# Mutations in a minibinder against a C-type cytochrome

The target was a C-type cytochrome from Pseudomonadota.

Target sequence: MPPTPTHHARRLAAIGLFCASALMAPAHATTPRAPEVDSSALAPLANPEGETNPYRNDPRAIAIGRDAFNQSCASCHGVDADASRSPAPDLRRIGRICARVPEPDLKRRCLTDADVYFRSTVEKGKIKLGIEHMPPWKDILPTELIWAIRSFVETAQGQRR

Starting binder sequence: MIEEFFKKFPPKGNSKLFFELLISMYKHGSSREELEEFIEDVSEYLQDDDTVDVFYEFLDKIQ

Co-folded model of the target and the binder:
């Protein structure tokens, strides 16, 4: 037994749905949006083209990066990088690959490789066979914020124990 | 033993690095479960099934 609407939704639905359907199509998910964060506490980059994260383990960068991540990345990667209900990669896995390495020299090489991969992937996106699996962020995120996000991600812990 | 695996999979950029990481974790007492967890994390990063298969083959040999 379908309920009858108790308000004038029918007249609004007839007019609004037709026009709104054409105009209210979702414009979400694939459009990168810059985060609204105060990044003034981040030290300026001595080398903007540097391959390694200058903010590693910096609590200010981690906090700023978490805020930026949850504004710009979480729609695909999950809040706080918890991708349990998302098709996008669980970034906590990538962020913790090097954390398990006990040898200092090997860990340093691992972190350098992970930093290069992270920055390149964020800047260029992932485009496979002409399909944009992750949009490019180079013109949207300043390099300082990319490194702050990296600092957050590499300390985020997964719930896959 | 590591030389044998690199004959199968000649080093390409970071694949040698990740095998060195796996060996280091093994030598420092990581459990099989921890090593498998590492391989899964690396597989997401590499997206290279042949390299991942070699890593699992290595785990089977050091059992």
């Amino acid at each position: 037994m379908p309920p009858t609407p108790t308000h004038h939704a029918r007249r609004l639905a007839a007019i609004g749905l037709f026009c709104a359907s054409a105009l209210m199509a979702p414009a979400h998910a694939t459009t990168p949006r810059a985060p609204e964060v105060d990044s003034s506490a981040l030290a300026p980059l001595a080398n903007p083209e540097g391959e390694t994260n200058p903010y590693r383990n910096d609590p200010r960068a981690i906090a700023i990066g978490r805020d930026a991540f949850n504004q710009s990345c979480a729609s695909c990667h999950g809040v706080d990088a918890d991708a349990s209900r998302s098709p996008a990669p669980d970034l906590r896995r990538i962020g913790r690959i090097c954390a398990r390495v006990p040898e200092p020299d090997l860990k340093r090489r691992c972190l350098t490789d992970a930093d290069v991969y992270f920055r390149s992937t964020v800047e260029k996106g992932k485009i496979k066979l002409g399909i944009e699996h992750m949009p490019p962020w180079k013109d949207i995120l300043p390099t300082e914020l990319i490194w702050a996000i990296r600092s957050f991600v590499e300390t985020a812990q997964g719930q896959r124990r | 033993m590591i030389e044998e695996f690199f004959k199968k999979f000649p080093p390409k950029g970071n694949s040698k690095l990740f095998f060195e990481l796996l060996i280091s974790m093994y030598k420092h007492g990581s459990s099989r479960e921890e090593l498998e967890e590492f391989i899964e994390d690396v597989s997401e990063y590499l997206q290279d099934d042949d390299t991942v298969d070699v890593f699992y083959e290595f785990l089977d040999k050091i059992q």

All structures and effects on binding are computed estimates, not measurements.

## 1. Candidate H28M

The predicted effect of H28M was reduced target engagement relative to the starting design. In binder helix 2, His28 lay against target Pro102 and Glu103, whereas methionine reached only Pro102. Binder Tyr45 also lost its hydrogen bond to the backbone of target Asp113. His28 was retained.

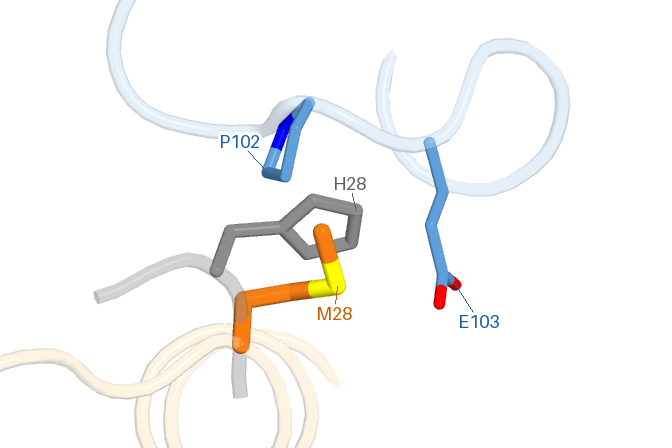
H28M beside target Pro102 and Glu103, with the old side chain gray, the new one orange and target residues blue. The close-ups each come from a single predicted structure, whose polar contacts are dashed; some don't hold up in repeat predictions, and the text doesn't count them.

## 2. Candidate M25L

As a result of M25L, predicted affinity rose. This helix 2 side chain moved from target Arg100 to Ile97, plausibly a good partner for branched, nonpolar leucine. Binder Asp41, Val42 and Tyr45 left Ile97, while binder Ser24 gained a hydrogen bond to target Glu103 and binder Glu44 a salt bridge to target Lys126. This candidate became the working design.

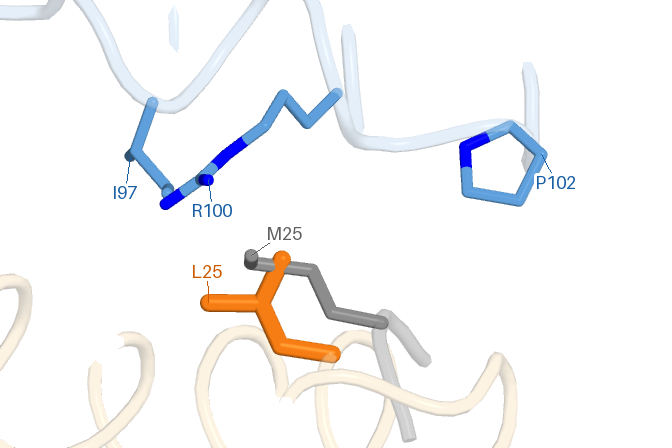
M25L with target Ile97, Arg100 and Pro102.

## 3. Candidate E20T

Owing to E20T, the modelled complex weakened. In helix 2, binder Glu20 formed a salt bridge with target Arg109; the short, neutral threonine contacted target Leu106 instead. That contact apparently did not repay the lost charge pair in this design, and Glu20 stayed.

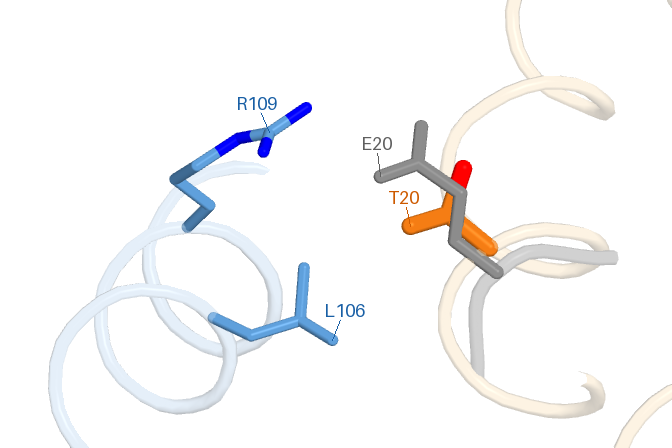
E20T with target Leu106 and Arg109.

## 4. Candidate L21F

Carrying L21F, the binder was predicted to be far weaker than the working design. Binder Leu21, in helix 2, nestled against target Val101, Leu106 and Cys110. Phenylalanine yielded no reliable binding arrangement, suggesting that this nonpolar patch required a particular shape. The mutation was dropped.

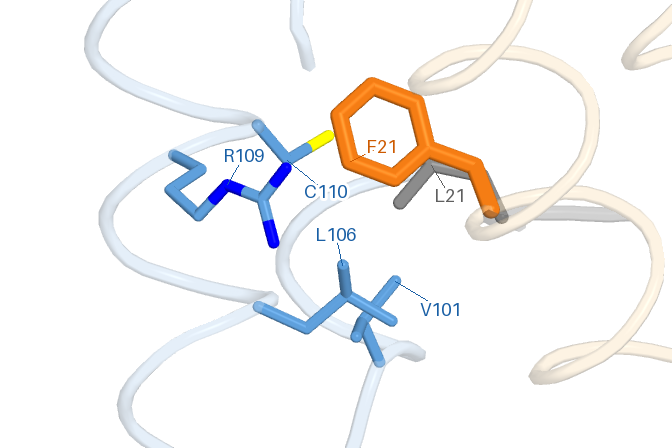
L21F with target Val101, Leu106, Arg109 and Cys110.

## 5. Candidate E34Y

The computed effect of E34Y was poorer engagement. In binder helix 3, tyrosine still touched target Arg100 but could not reproduce the salt bridge made by Glu34. Binder Asp41 switched a salt bridge from target Arg96 to Arg100, and binder Leu25 left target Ile97. Glu34 was retained.

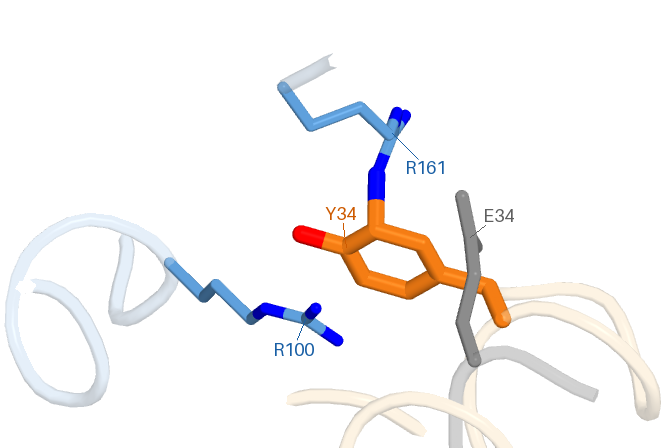
E34Y with target Arg100 and Arg161.

## 6. Candidate L21Q/Y45I

As a result of L21Q/Y45I, predicted affinity fell sharply, and the binder could not be placed with confidence. Its Leu21 had covered the target's nonpolar patch, and Tyr45, in helix 3, had rested against target Tyr117. Polar glutamine probably suited the patch poorly, although the mutations were not separated here. The pair was discarded.

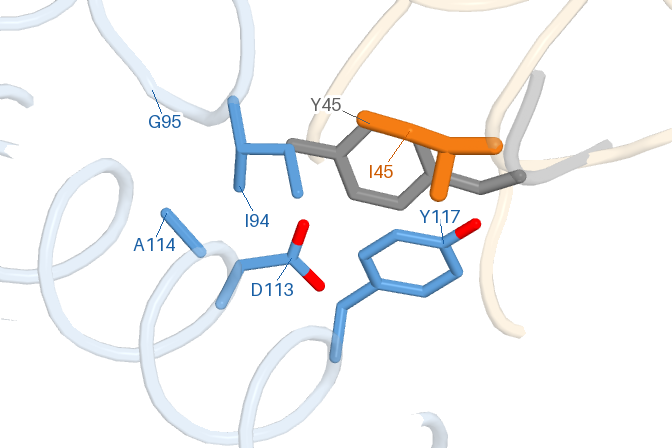
Y45I, laid onto the working design's pose, with target Ile94, Asp113, Ala114 and Tyr117.

## 7. Candidate F18Y/Y45I

Owing to F18Y/Y45I, the modelled complex strengthened. In binder helix 2, Tyr18 kept the contact of Phe18 with target Asp113 and added a hydrogen bond, which its hydroxyl made possible. Binder Ile45 preserved the contact with target Tyr117. Neither mutation could be credited alone, but the tolerance of Ile45 implicated Gln21 in the preceding result. Both entered the working design.

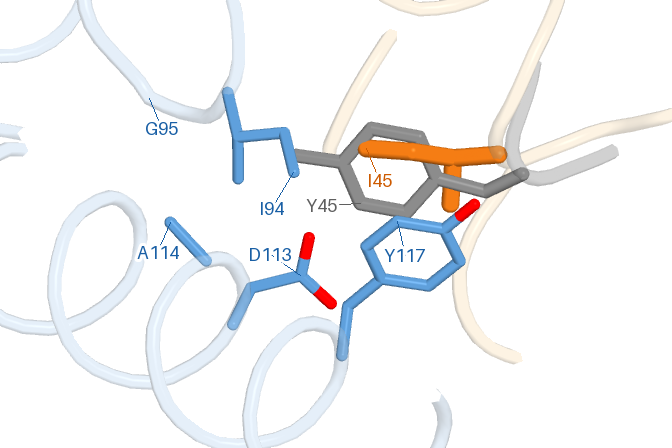
Y45I with target Ile94, Asp113, Ala114 and Tyr117.

## 8. Candidate S24A/F38L

Carrying S24A/F38L, the binder was predicted to bind more weakly. Binder Ala24 lacked the hydroxyl for hydrogen bonding to target Glu103 and only grazed Leu106. In binder helix 3, Leu38 contacted target Ile97 as Phe38 had. The lost bond was the likelier cause, even though binder Asn14 gained one to target Asp113. Neither mutation was kept.

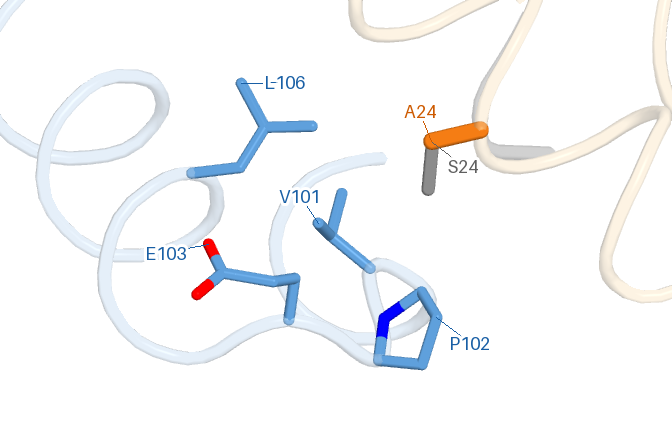
S24A with target Val101, Pro102, Glu103 and Leu106.

## 9. Candidate E34A

The predicted effect of E34A was reduced engagement. Alanine removed the salt bridge to target Arg100 and scarcely reached that residue. Binder Glu37 also lost its salt bridge to target Arg96, and binder Leu25 left target Ile97. With both large and small neutral replacements faring worse, the charge of Glu34 appeared useful, and it stayed.

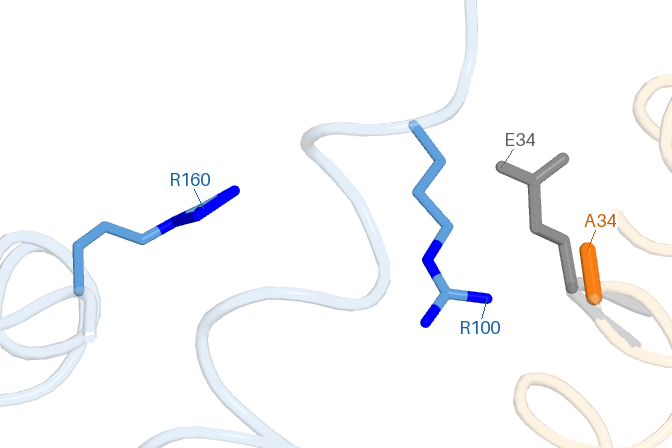
E34A with target Arg100 and Arg160.

## 10. Candidate L21E/E34D

As a result of L21E/E34D, predicted affinity dropped steeply, with no dependable pose. Binder Glu21 would have put a charge against the target's nonpolar patch, the more probable cause. Binder Asp34 kept its charge but had less reach toward target Arg100; its own effect was unresolved. The working design was unchanged.

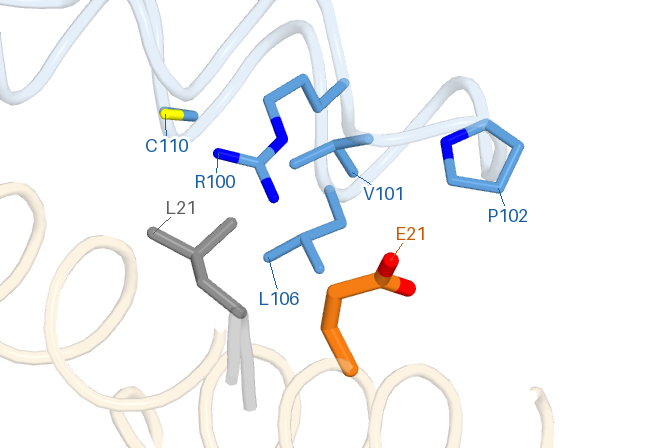
L21E with target Arg100, Val101, Pro102, Leu106 and Cys110.

## 11. Candidate E20T/V42A

Owing to E20T/V42A, the modelled complex became stronger. Binder Thr20 again traded the salt bridge with target Arg109 for contact with Leu106. Position 42, in binder helix 3, made no stable target contact as valine or alanine. Binder Asn14 gained a hydrogen bond to target Asp113, and binder Glu44 gained packing and a hydrogen bond with target Tyr117.

Since E20T alone had fared worse, the difference may have come from Ala42 letting the helices settle differently, or from the intervening F18Y/Y45I. Both mutations were carried forward.

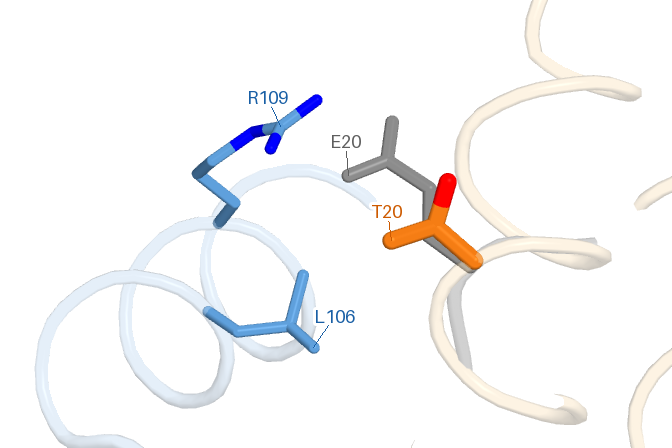
E20T with target Leu106 and Arg109.

## 12. Candidate H28N

Carrying H28N, the binder was predicted to bind about as well as the working design. Binder His28 by then contacted only target Pro102, and the smaller, polar asparagine did likewise, so the ring seemed dispensable. With no clear gain, His28 remained.

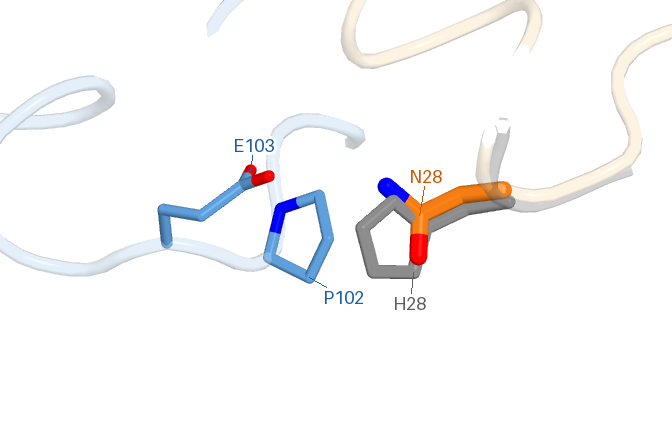
H28N with target Pro102 and Glu103.

## 13. Candidate E37P

The computed effect of E37P was greatly reduced engagement. Binder Glu37 had formed salt bridges with target Arg96 and Arg100, whereas proline only brushed Arg93. The pose shifted, and binder Leu21 lost target Val101. Besides removing the charge, proline probably distorted helix 3, since it cannot donate a backbone hydrogen bond. Glu37 was kept.

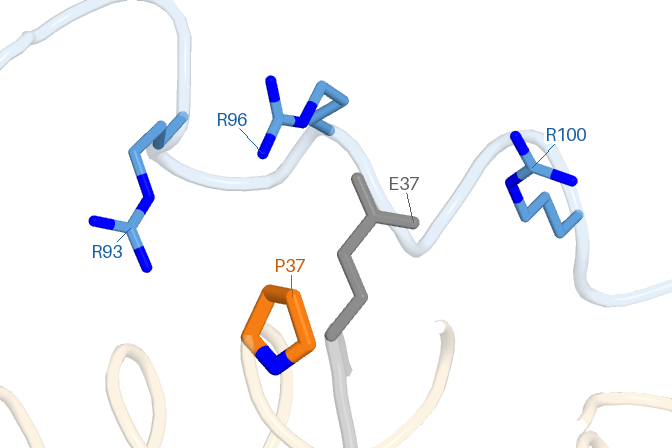
E37P with target Arg93, Arg96 and Arg100.

## 14. Candidate Y18V/E40K

As a result of Y18V/E40K, predicted affinity declined substantially. Binder Val18 lost the packing and hydrogen bond with target Asp113. In helix 3, binder Lys40 lost the backbone hydrogen bond that linked Glu40 to target Arg93, and brought positive charge near the target's arginines. Either change could have contributed, and both were discarded.

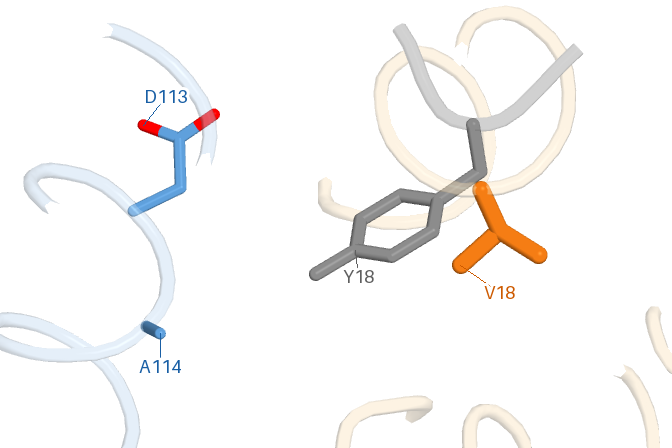
Y18V with target Asp113 and Ala114.

## 15. Candidate L21I/D41K

Owing to L21I/D41K, the modelled complex weakened greatly. Binder Ile21 kept target Leu106 and Cys110 but missed Val101. In helix 3, binder Lys41 touched target Arg93 and Ile97, but the salt bridges from Asp41 to Arg93 and Arg96 were gone, plausibly replaced by repulsion. Neither mutation was adopted.

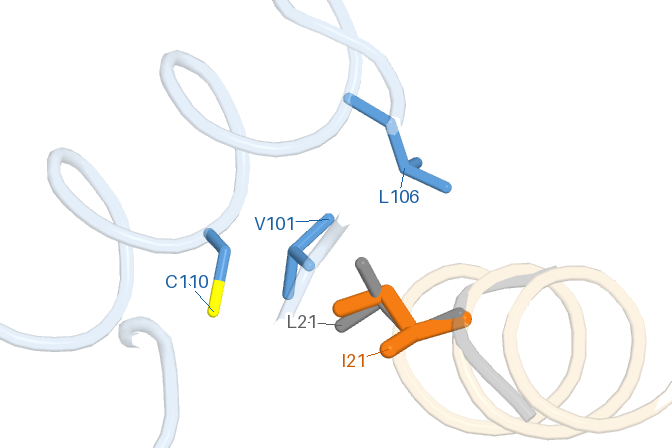
L21I with target Val101, Leu106 and Cys110.

## 16. Candidate Y18F/L21I

Carrying Y18F/L21I, the binder was predicted to be weaker. Binder Phe18 contacted target Ile97 and Asp113 but could not hydrogen bond to the aspartate, and binder Ile21 again missed target Val101. The milder loss here suggested that D41K had added to the preceding decline. The working design stood.

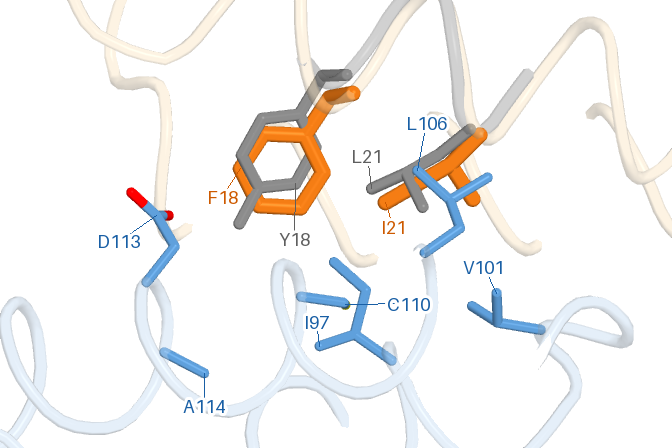
Y18F/L21I with target Ile97, Val101, Leu106, Cys110, Asp113 and Ala114.

## Final design and target preferences

The best design was candidate 11, carrying F18Y/E20T/M25L/V42A/Y45I. It had a confidently modelled interface and was predicted to bind far better than the starting design.

Final binder sequence: MIEEFFKKFPPKGNSKLYFTLLISLYKHGSSREELEEFIEDASEILQDDDTVDVFYEFLDKIQ

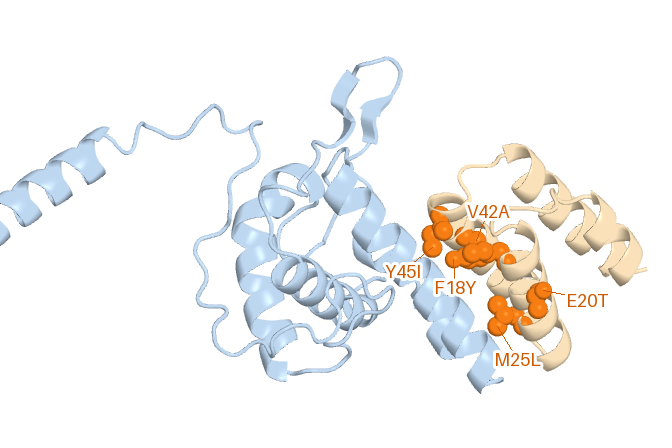
The final complex, with the target pale blue, the binder pale orange and mutated side chains as orange spheres.

In binder helix 2, the predictions favored leucine at 21 against target Val101, Leu106 and Cys110, and leucine at 25 against Ile97. They also favored hydroxyl groups facing the target's acids: binder Tyr18 at Asp113 and binder Ser24 at Glu103. In helix 3, they favored acidic Glu34, Glu37 and Asp41 along target Arg93, Arg96 and Arg100, with binder Glu44 and Ile45 meeting target Tyr117. Binder position 28 accepted histidine or asparagine, while Thr20 was favored only alongside Ala42 in the later design.

The predictions argued against replacing binder Leu21, neutralizing Glu34 or putting proline at 37. On the evidence of paired mutations, they also disfavored removing the hydroxyls at 18 and 24 or placing lysine opposite the target's arginines.